Scientist: The target is the NIF system FeS cluster assembly NifU C-terminal domain-containing protein, from Bacteria candidate phyla. The binder is a helical minibinder of 86 residues. Here are the two chains.

Target sequence: MAGKKTTNKKTDFLKLSIDDQVEAVHNALSDEVYPQLEMHGGGMEIMDIEGTDVLIRYYGACGHCPISESITLPFIEETLQKKVDSKIKVVIV

Starting binder sequence: EREEMEEMMEEMERYMERARRYLEEMARDGDDDDDDVRELRYLYDQMQQALQNARNPQEFKQTYRAIINSGKLSYLLFRLRRRLRR

Computed backbone of the complex, before any changes:
Amino acid sequence: MAGKKTTNKKTDFLKLSIDDQVEAVHNALSDEVYPQLEMHGGGMEIMDIEGTDVLIRYYGACGHCPISESITLPFIEETLQKKVDSKIKVVIV
Amino acid sequence: EREEMEEMMEEMERYMERARRYLEEMARDGDDDDDDVRELRYLYDQMQQALQNARNPQEFKQTYRAIINSGKLSYLLFRLRRRLRR
Repeated sequence: MAGKKTTNKKTDFLKLSIDDQVEAVHNALSDEVYPQLEMHGGGMEIMDIEGTDVLIRYYGACGHCPISESITLPFIEETLQKKVDSKIKVVIV
Repeated sequence: EREEMEEMMEEMERYMERARRYLEEMARDGDDDDDDVRELRYLYDQMQQALQNARNPQEFKQTYRAIINSGKLSYLLFRLRRRLRR
């Protein structure tokens, strides 16, 4: 169960196995990010995880829109930082 | 509109090619009795049926959303990819 003295401690993403890392990222994206991308005619795929860098590609409308970098990417990154680990950065490959 | 549908079909075909390659390697290694492999085969069959019935765009898009937009297939492929790197 949750402990109060751990509120300043974040889960250390780097200490998770790669299987746990991708599961955490996938679960965090499934609730809000994937549906939002679908609503806008696009989607994304997790291509790899390198340290705290989550490498993604867009497909569909999201891959061709300049707004993707100014609005969509910060949305994805902030979601992962909030739900998984504050050190996560999202990189488009 | 036709161009959008063609793009979705092309993306599904790319995913199917990756899935087929994984399934062939897993079968070669005798890993056919795993939950993830059975799920991948099921998703592959669903995508194949959707492409064969592409003249029904609503049904195709439903499958595309459920398998590709959901991240279900890409997550499964990522998990299985690690087992093939040995």

How does the starting design sit on the target?

Colleague: Everything said here about binding rests on computation: the structures and the outcomes are both predicted, and neither is measured. In the model, the binder's helices 1, 3 and 4 supply the contacts. On helix 1, Glu11 pairs with the target's Arg57, while Tyr15 and Arg18 reach target Glu45. On helix 3, Arg65 pairs with target Glu38, Asn69 lies beside it, and Ile68 and Tyr64 lie against target Tyr59. On helix 4, Tyr75 and Phe78 cover a largely nonpolar patch around target Ile18, Val22 and Met47, and Arg81 and Arg82 pair with target Asp48 and Asp19.

Scientist: Trial 1 combines R18Y/F78I/R81H, one replacement on helix 1 and two on helix 4. What happens?

Colleague: It ranks far worse, so the starting design stays the template. Arg18 had a salt bridge with target Glu45, Arg81 had one with target Asp48, and Phe78 packed on Ile18, Val22, Met47 and Asp48. The variant's placement is too uncertain for new contacts to be read. Losing two firmly positive side chains beside acidic residues may contribute, but the three replacements can't be separated.

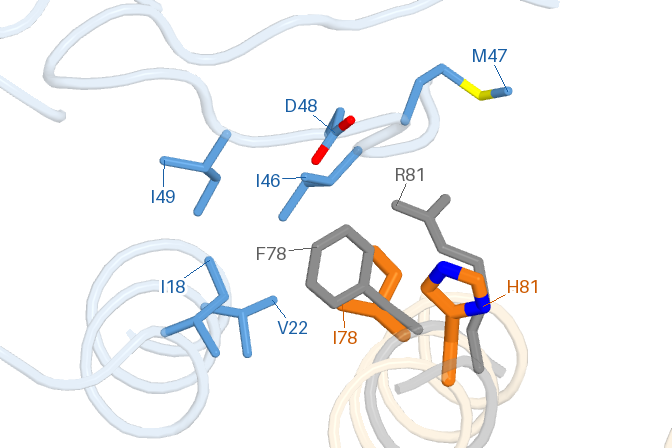
Close-up of F78I and R81H, with the variant laid onto the earlier design's pose: old side chains gray, new ones orange, and target residues including Ile18, Val22, Met47 and Asp48 blue. Dashes in these pictures mark polar contacts in a single prediction; the text counts only contacts that most of the models share.

Scientist: Trial 2 is a single replacement on helix 3, N69S. Does the smaller polar side chain matter?

Colleague: The modelled interface improves, and N69S is carried forward in the template. Asn69 packed on target Glu38 and hydrogen-bonded to Tyr59 and to the backbone of Gly42. Ser69 keeps only the packing on Glu38, and the binder's Tyr64 also loses its packing on Tyr59. The contact list gets shorter, so it doesn't explain the gain.

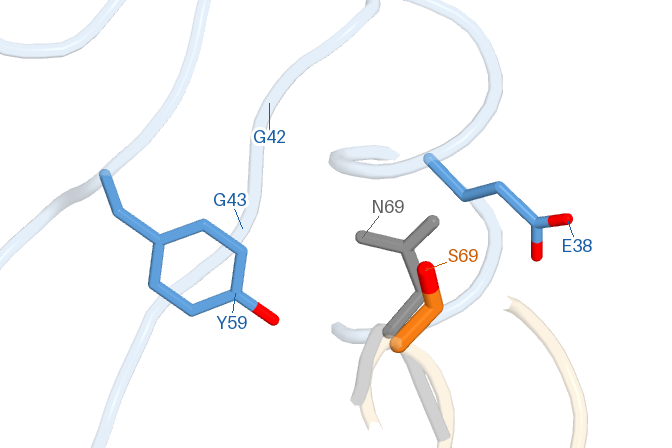
Close-up of N69S, with target residues Glu38, Gly42, Gly43 and Tyr59.

Scientist: Trial 3 brings E7Y/S74A/F78Q. How does that set fare?

Colleague: The predicted effect is strongly negative, and the template is unchanged. Glu7 only grazed target Gly60 and Ala61, Ser74 packed on Glu45, and Phe78 covered the patch formed by Ile18, Val22, Met47 and Asp48. No reliable new pose emerges. Polar glutamine is probably a poor match for that mostly nonpolar patch, though the other two replacements may share the blame.

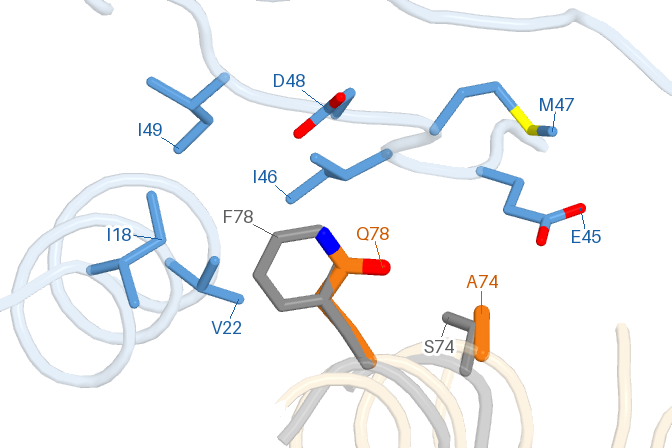
Close-up of S74A and F78Q, with target residues including Val22, Glu45, Ile46 and Met47.

Scientist: Trial 4 tests A66E alone, on helix 3.

Colleague: It ranks worse and is not kept. Neither Ala66 nor Glu66 makes a steady contact with the target. The one recorded change is elsewhere: the binder's Tyr15 loses a hydrogen bond to target Arg57. Why a replacement at position 66 would cause that is not clear from the contacts.

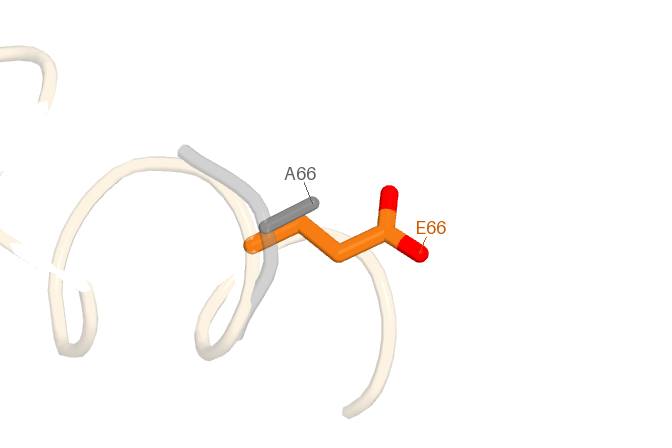
Close-up of A66E, where no target residue is close enough to be drawn.

Scientist: And trial 5, Y15W/R65K/R82V, with one replacement on each of the three contacting helices?

Colleague: This set is predicted to destabilize the complex, so the template stands. Tyr15 hydrogen-bonded to target Glu45 and Arg57; Trp15 packs on Glu45 and Tyr59 but makes neither hydrogen bond. Lys65 retains both the packing and the salt bridge with Glu38, and Val82 still packs on Ile18. The lost hydrogen bonds are a plausible cause, but the trial doesn't isolate them.

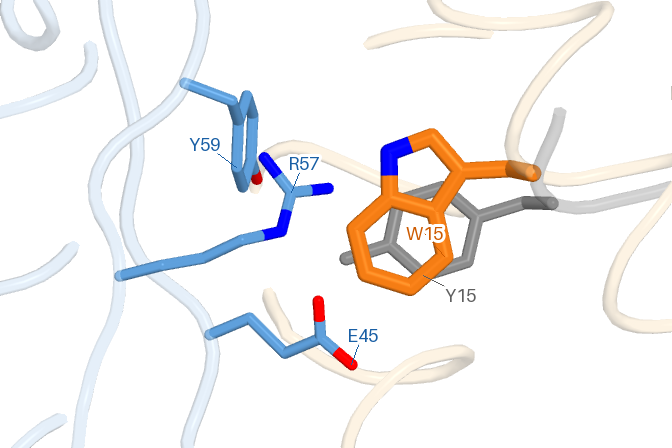
Close-up of Y15W, with target residues Glu45, Arg57 and Tyr59.

Scientist: Trial 6 returns to helix 1 with E11L/Y15N and adds S74T on helix 4. Better or worse?

Colleague: Far worse, and nothing is carried forward. In the template, Glu11 forms a salt bridge with target Arg57 and packs on Tyr59, Tyr15 hydrogen-bonds to Glu45 and Arg57, and Ser74 packs on Glu45. The variant has no dependable pose. Leucine cannot replace the charge of Glu11, which may be part of the problem.

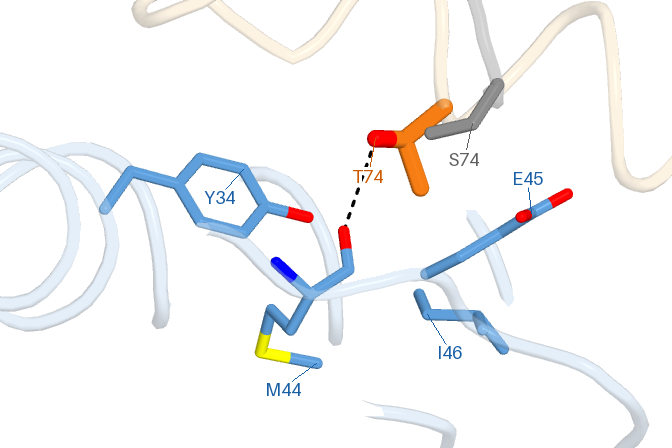
Close-up of S74T, with target residues Tyr34, Met44, Glu45 and Ile46.

Scientist: Trial 7 puts in three aromatic side chains: R18F/I68F/R82Y.

Colleague: The modelled interface deteriorates badly, and the template remains. Arg18 had its salt bridge with target Glu45, Ile68 packed on Tyr59 while its backbone hydrogen-bonded to that residue, and Arg82 packed on Ile18. The new placement can't be trusted. Phenylalanine at 18 gives up a charge suited to Glu45, a likely cost among three simultaneous changes.

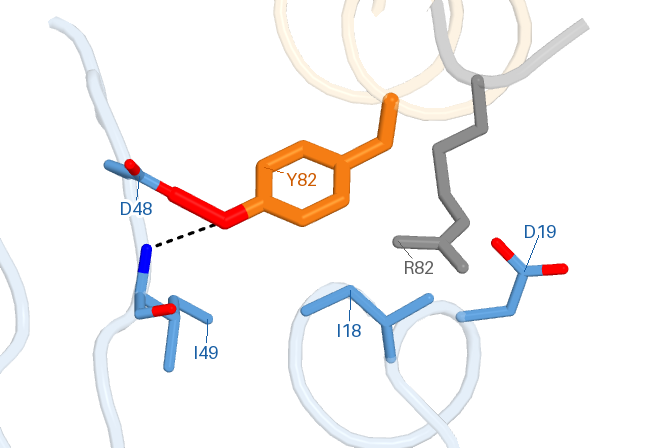
Close-up of R82Y, with target residues Ile18, Asp19, Asp48 and Ile49.

Scientist: What about trial 8, I68H/K72T/R79V?

Colleague: It also ranks far worse, with no change to the template. Ile68 is the main contact involved, through its packing and backbone hydrogen bond at target Tyr59. Lys72 and Arg79 merely skim His26 and Val22. No firm pose shows what replaces these contacts. Histidine is more polar than isoleucine and may suit the packing on Tyr59 less well, but the set doesn't prove it.

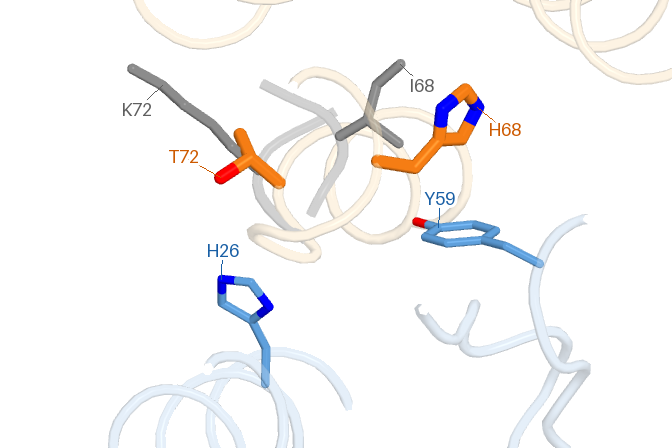
Close-up of I68H and K72T, with target residues His26 and Tyr59.

Scientist: Trial 9 has I68H again, now with E11T and R81L.

Colleague: The predicted effect is again strongly negative, and the template holds. Glu11 paired with target Arg57, Ile68 packed on Tyr59, and Arg81 hydrogen-bonded to the backbone of Met47. The variant's contacts are unresolved. Leucine cannot make the side-chain hydrogen bond that Arg81 made, one possible loss among the three.

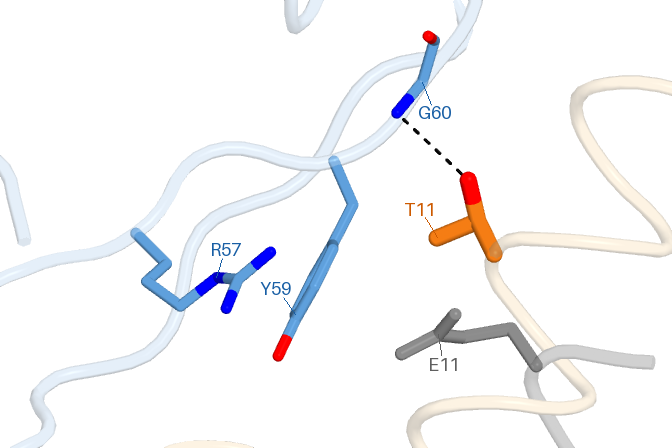
Close-up of E11T, with target residues Arg57, Tyr59 and Gly60.

Scientist: Trial 10 is D29R/F78V/R86Q. Position 78 has been changed before, so what does valine do?

Colleague: This set ranks better, and all three replacements join N69S in the template. Phe78 packed on target Ile18, Val22, Met47 and Asp48; Val78 packs on Val22, Ile46 and Met47. Gln86 gains packing on Ile18, while position 29 touches nothing steadily. Elsewhere, Ser74 now hydrogen-bonds to the backbone of Ile46 and Arg79 to that of Asp19, while Tyr15 loses Arg57 and Arg81 loses the backbone of Met47. Valine plausibly suits the patch because it is nonpolar, but so was isoleucine in trial 1's failed set, so that property alone guarantees nothing.

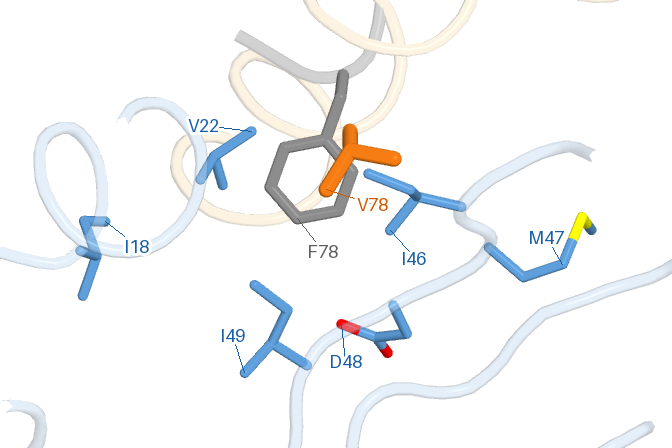
Close-up of F78V, with target residues including Val22, Ile46 and Met47.

Scientist: On that new template, trial 11 makes E11Y/S69M/R79H.

Colleague: It ranks far worse, and the template stays put. Here the binder shifts on the target. Tyr11 packs on Gly42 and Gly43 and hydrogen-bonds to their backbones, and Met69 moves onto Tyr34. In exchange, Tyr15 loses its hydrogen bond to Glu45, Arg65 loses Glu38 altogether, and His79 hardly meets Ile18 and Asp19, where Arg79 had packed on Asp19 and Val22. The lost pairing of Arg65 with an acid is a likely cost of the shift.

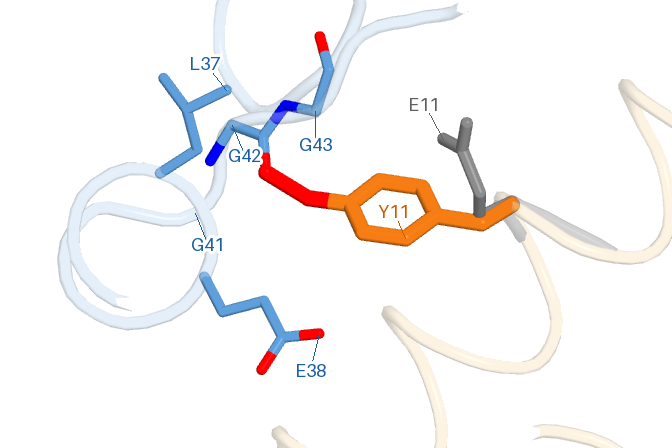
Close-up of E11Y, with the old binder laid onto the new pose and target residues including Glu38, Gly42 and Gly43.

Scientist: Trial 12, E11H/R65K/R82S?

Colleague: The complex is predicted to be strongly destabilized, and the template is kept. His11 hydrogen-bonds to target Glu45 and still packs on Tyr59, and Lys65 preserves the contacts with Glu38. Ser82, however, only packs on Ile18, whereas Arg82 also reached Gln21, Ile49 and the backbones of Ile18 and Ile49. Arg18 loses Glu45 and Ile68 loses Tyr59. Serine's short side chain may account for the losses at 82, though not clearly for the others.

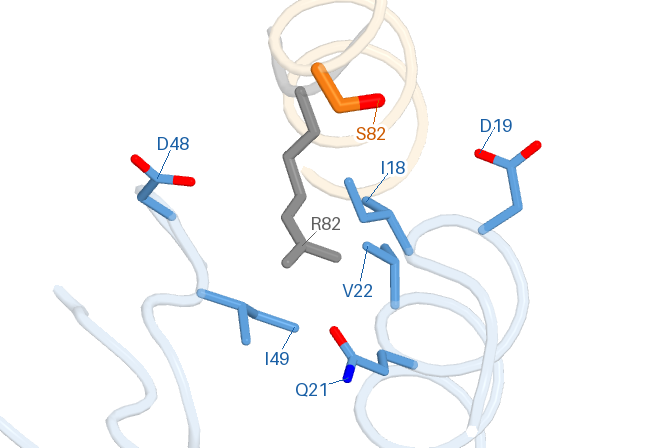
Close-up of R82S, with target residues including Ile18, Gln21, Asp48 and Ile49.

Scientist: Trial 13 places two acids on helix 3 and a tyrosine on helix 4: S69D/S70D/R85Y.

Colleague: It ranks far worse, so none of them is kept. Asp69 hydrogen-bonds to target Tyr59 but sits near Glu38, another negative charge. Tyr85 loses the salt bridge that Arg85 made with Asp48. Position 70 stays at the margin, close to His26 and Tyr34. Unfavorable charge at 69 and lost charge pairing at 85 both fit the result, without a way to divide it between them.

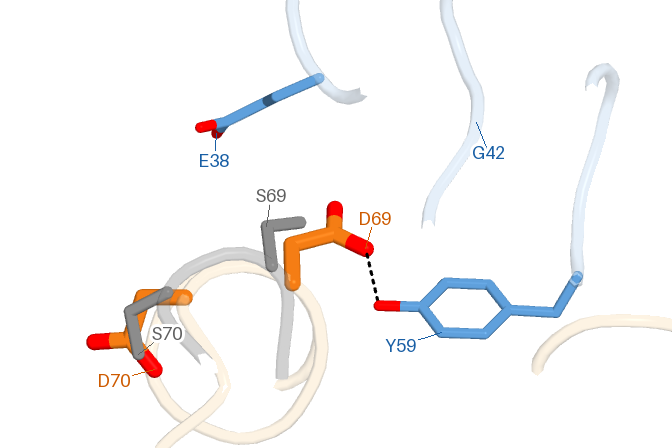
Close-up of S69D and S70D, with target residues Glu38, Gly42 and Tyr59.

Scientist: Trial 14 isolates R82K. Is one positive side chain as good as another there?

Colleague: Not in this prediction: it ranks worse, and Arg82 stays in the template. Lys82 gains a salt bridge with target Asp48 and keeps its packing on Ile18 and its hydrogen bond to the backbone of Ile49. It loses the hydrogen bonds to Gln21 and the backbone of Ile18. Arginine can form more hydrogen bonds than lysine, which probably matters at this spot.

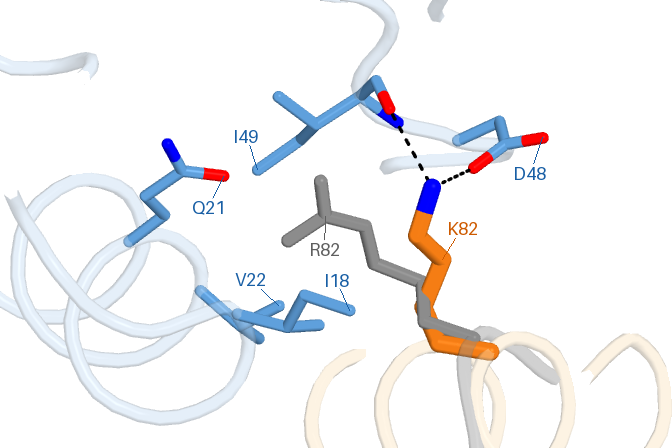
Close-up of R82K, with target residues Ile18, Gln21, Val22, Asp48 and Ile49.

Scientist: Trial 15 is Q46R alone, on helix 2.

Colleague: It ranks about level with the template, which is left as it was. Neither Gln46 nor Arg46 has a steady target contact, in keeping with the flat result.

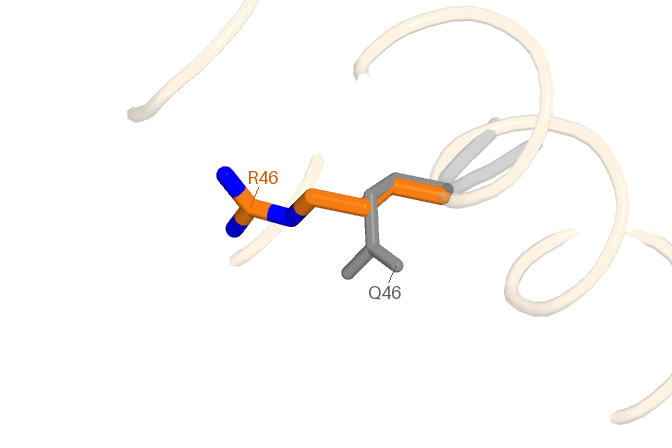
Close-up of Q46R, where no target residue is close enough to be drawn.

Scientist: Trial 16 repeats Q46R alongside E1S and R81K.

Colleague: The modelled interface improves, and all three replacements enter the template. Lys81 keeps the salt bridge with target Asp48 and adds a hydrogen bond to the backbone of Met47. Positions 1 and 46 touch nothing steadily, and Q46R alone made no clear difference. The added bond at 81 is therefore a reasonable explanation, but E1S or a joint effect can't be excluded.

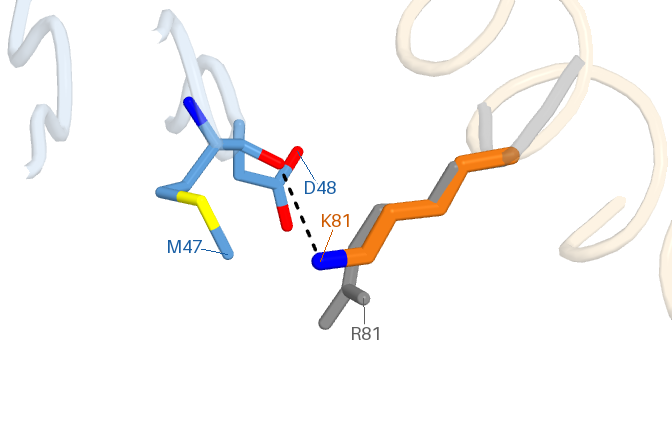
Close-up of R81K, with target residues Met47 and Asp48.

Scientist: With the trials complete, which design is the overall best?

Colleague: The template after trial 16, which carries E1S, D29R, Q46R, N69S, F78V, R81K and R86Q. It ranks far better than the starting design, and its predicted pose is confident.

Final binder sequence: SREEMEEMMEEMERYMERARRYLEEMARRGDDDDDDVRELRYLYDRMQQALQNARNPQEFKQTYRAIISSGKLSYLLVRLKRRLRQ

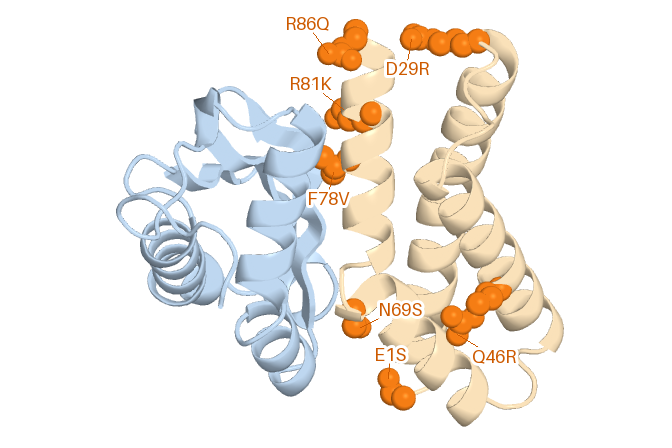
The whole final complex, with the target pale blue, the binder pale orange, and the side chains that differ from the start shown as orange spheres.

Scientist: So what does this target want from a binder?

Colleague: The predictions favor positive side chains facing its acids: Arg18 toward target Glu45, Arg65 toward Glu38, Arg79 and Arg83 toward Asp19, and Lys81 and Arg85 toward Asp48. Lysine is acceptable at 81 in the improved set, and at 65 it keeps the contacts, though both sets containing it there rank worse. At 82, arginine is preferred to lysine on direct evidence.

Between those charges, the target offers nonpolar surface. Val78 suits Val22, Ile46 and Met47 in the best design, and Tyr75, never varied, covers Val22, Glu23 and His26. Ile68 is worth keeping against Tyr59, since every set with phenylalanine or histidine there fares far worse. Tyr15 is worth keeping by Glu45, and a small serine at 69 beside Glu38 has direct support.

What to avoid is less certain, because most failures mix several replacements. The predictions advise caution with an acid at 69, a polar glutamine at 78, uncharged side chains at 18 or 85, and any change at Glu11, where all four alternatives sit in sets that rank far worse. Glu11 itself ends up near Glu45, a like charge, so its contacts don't fully explain why it should stay.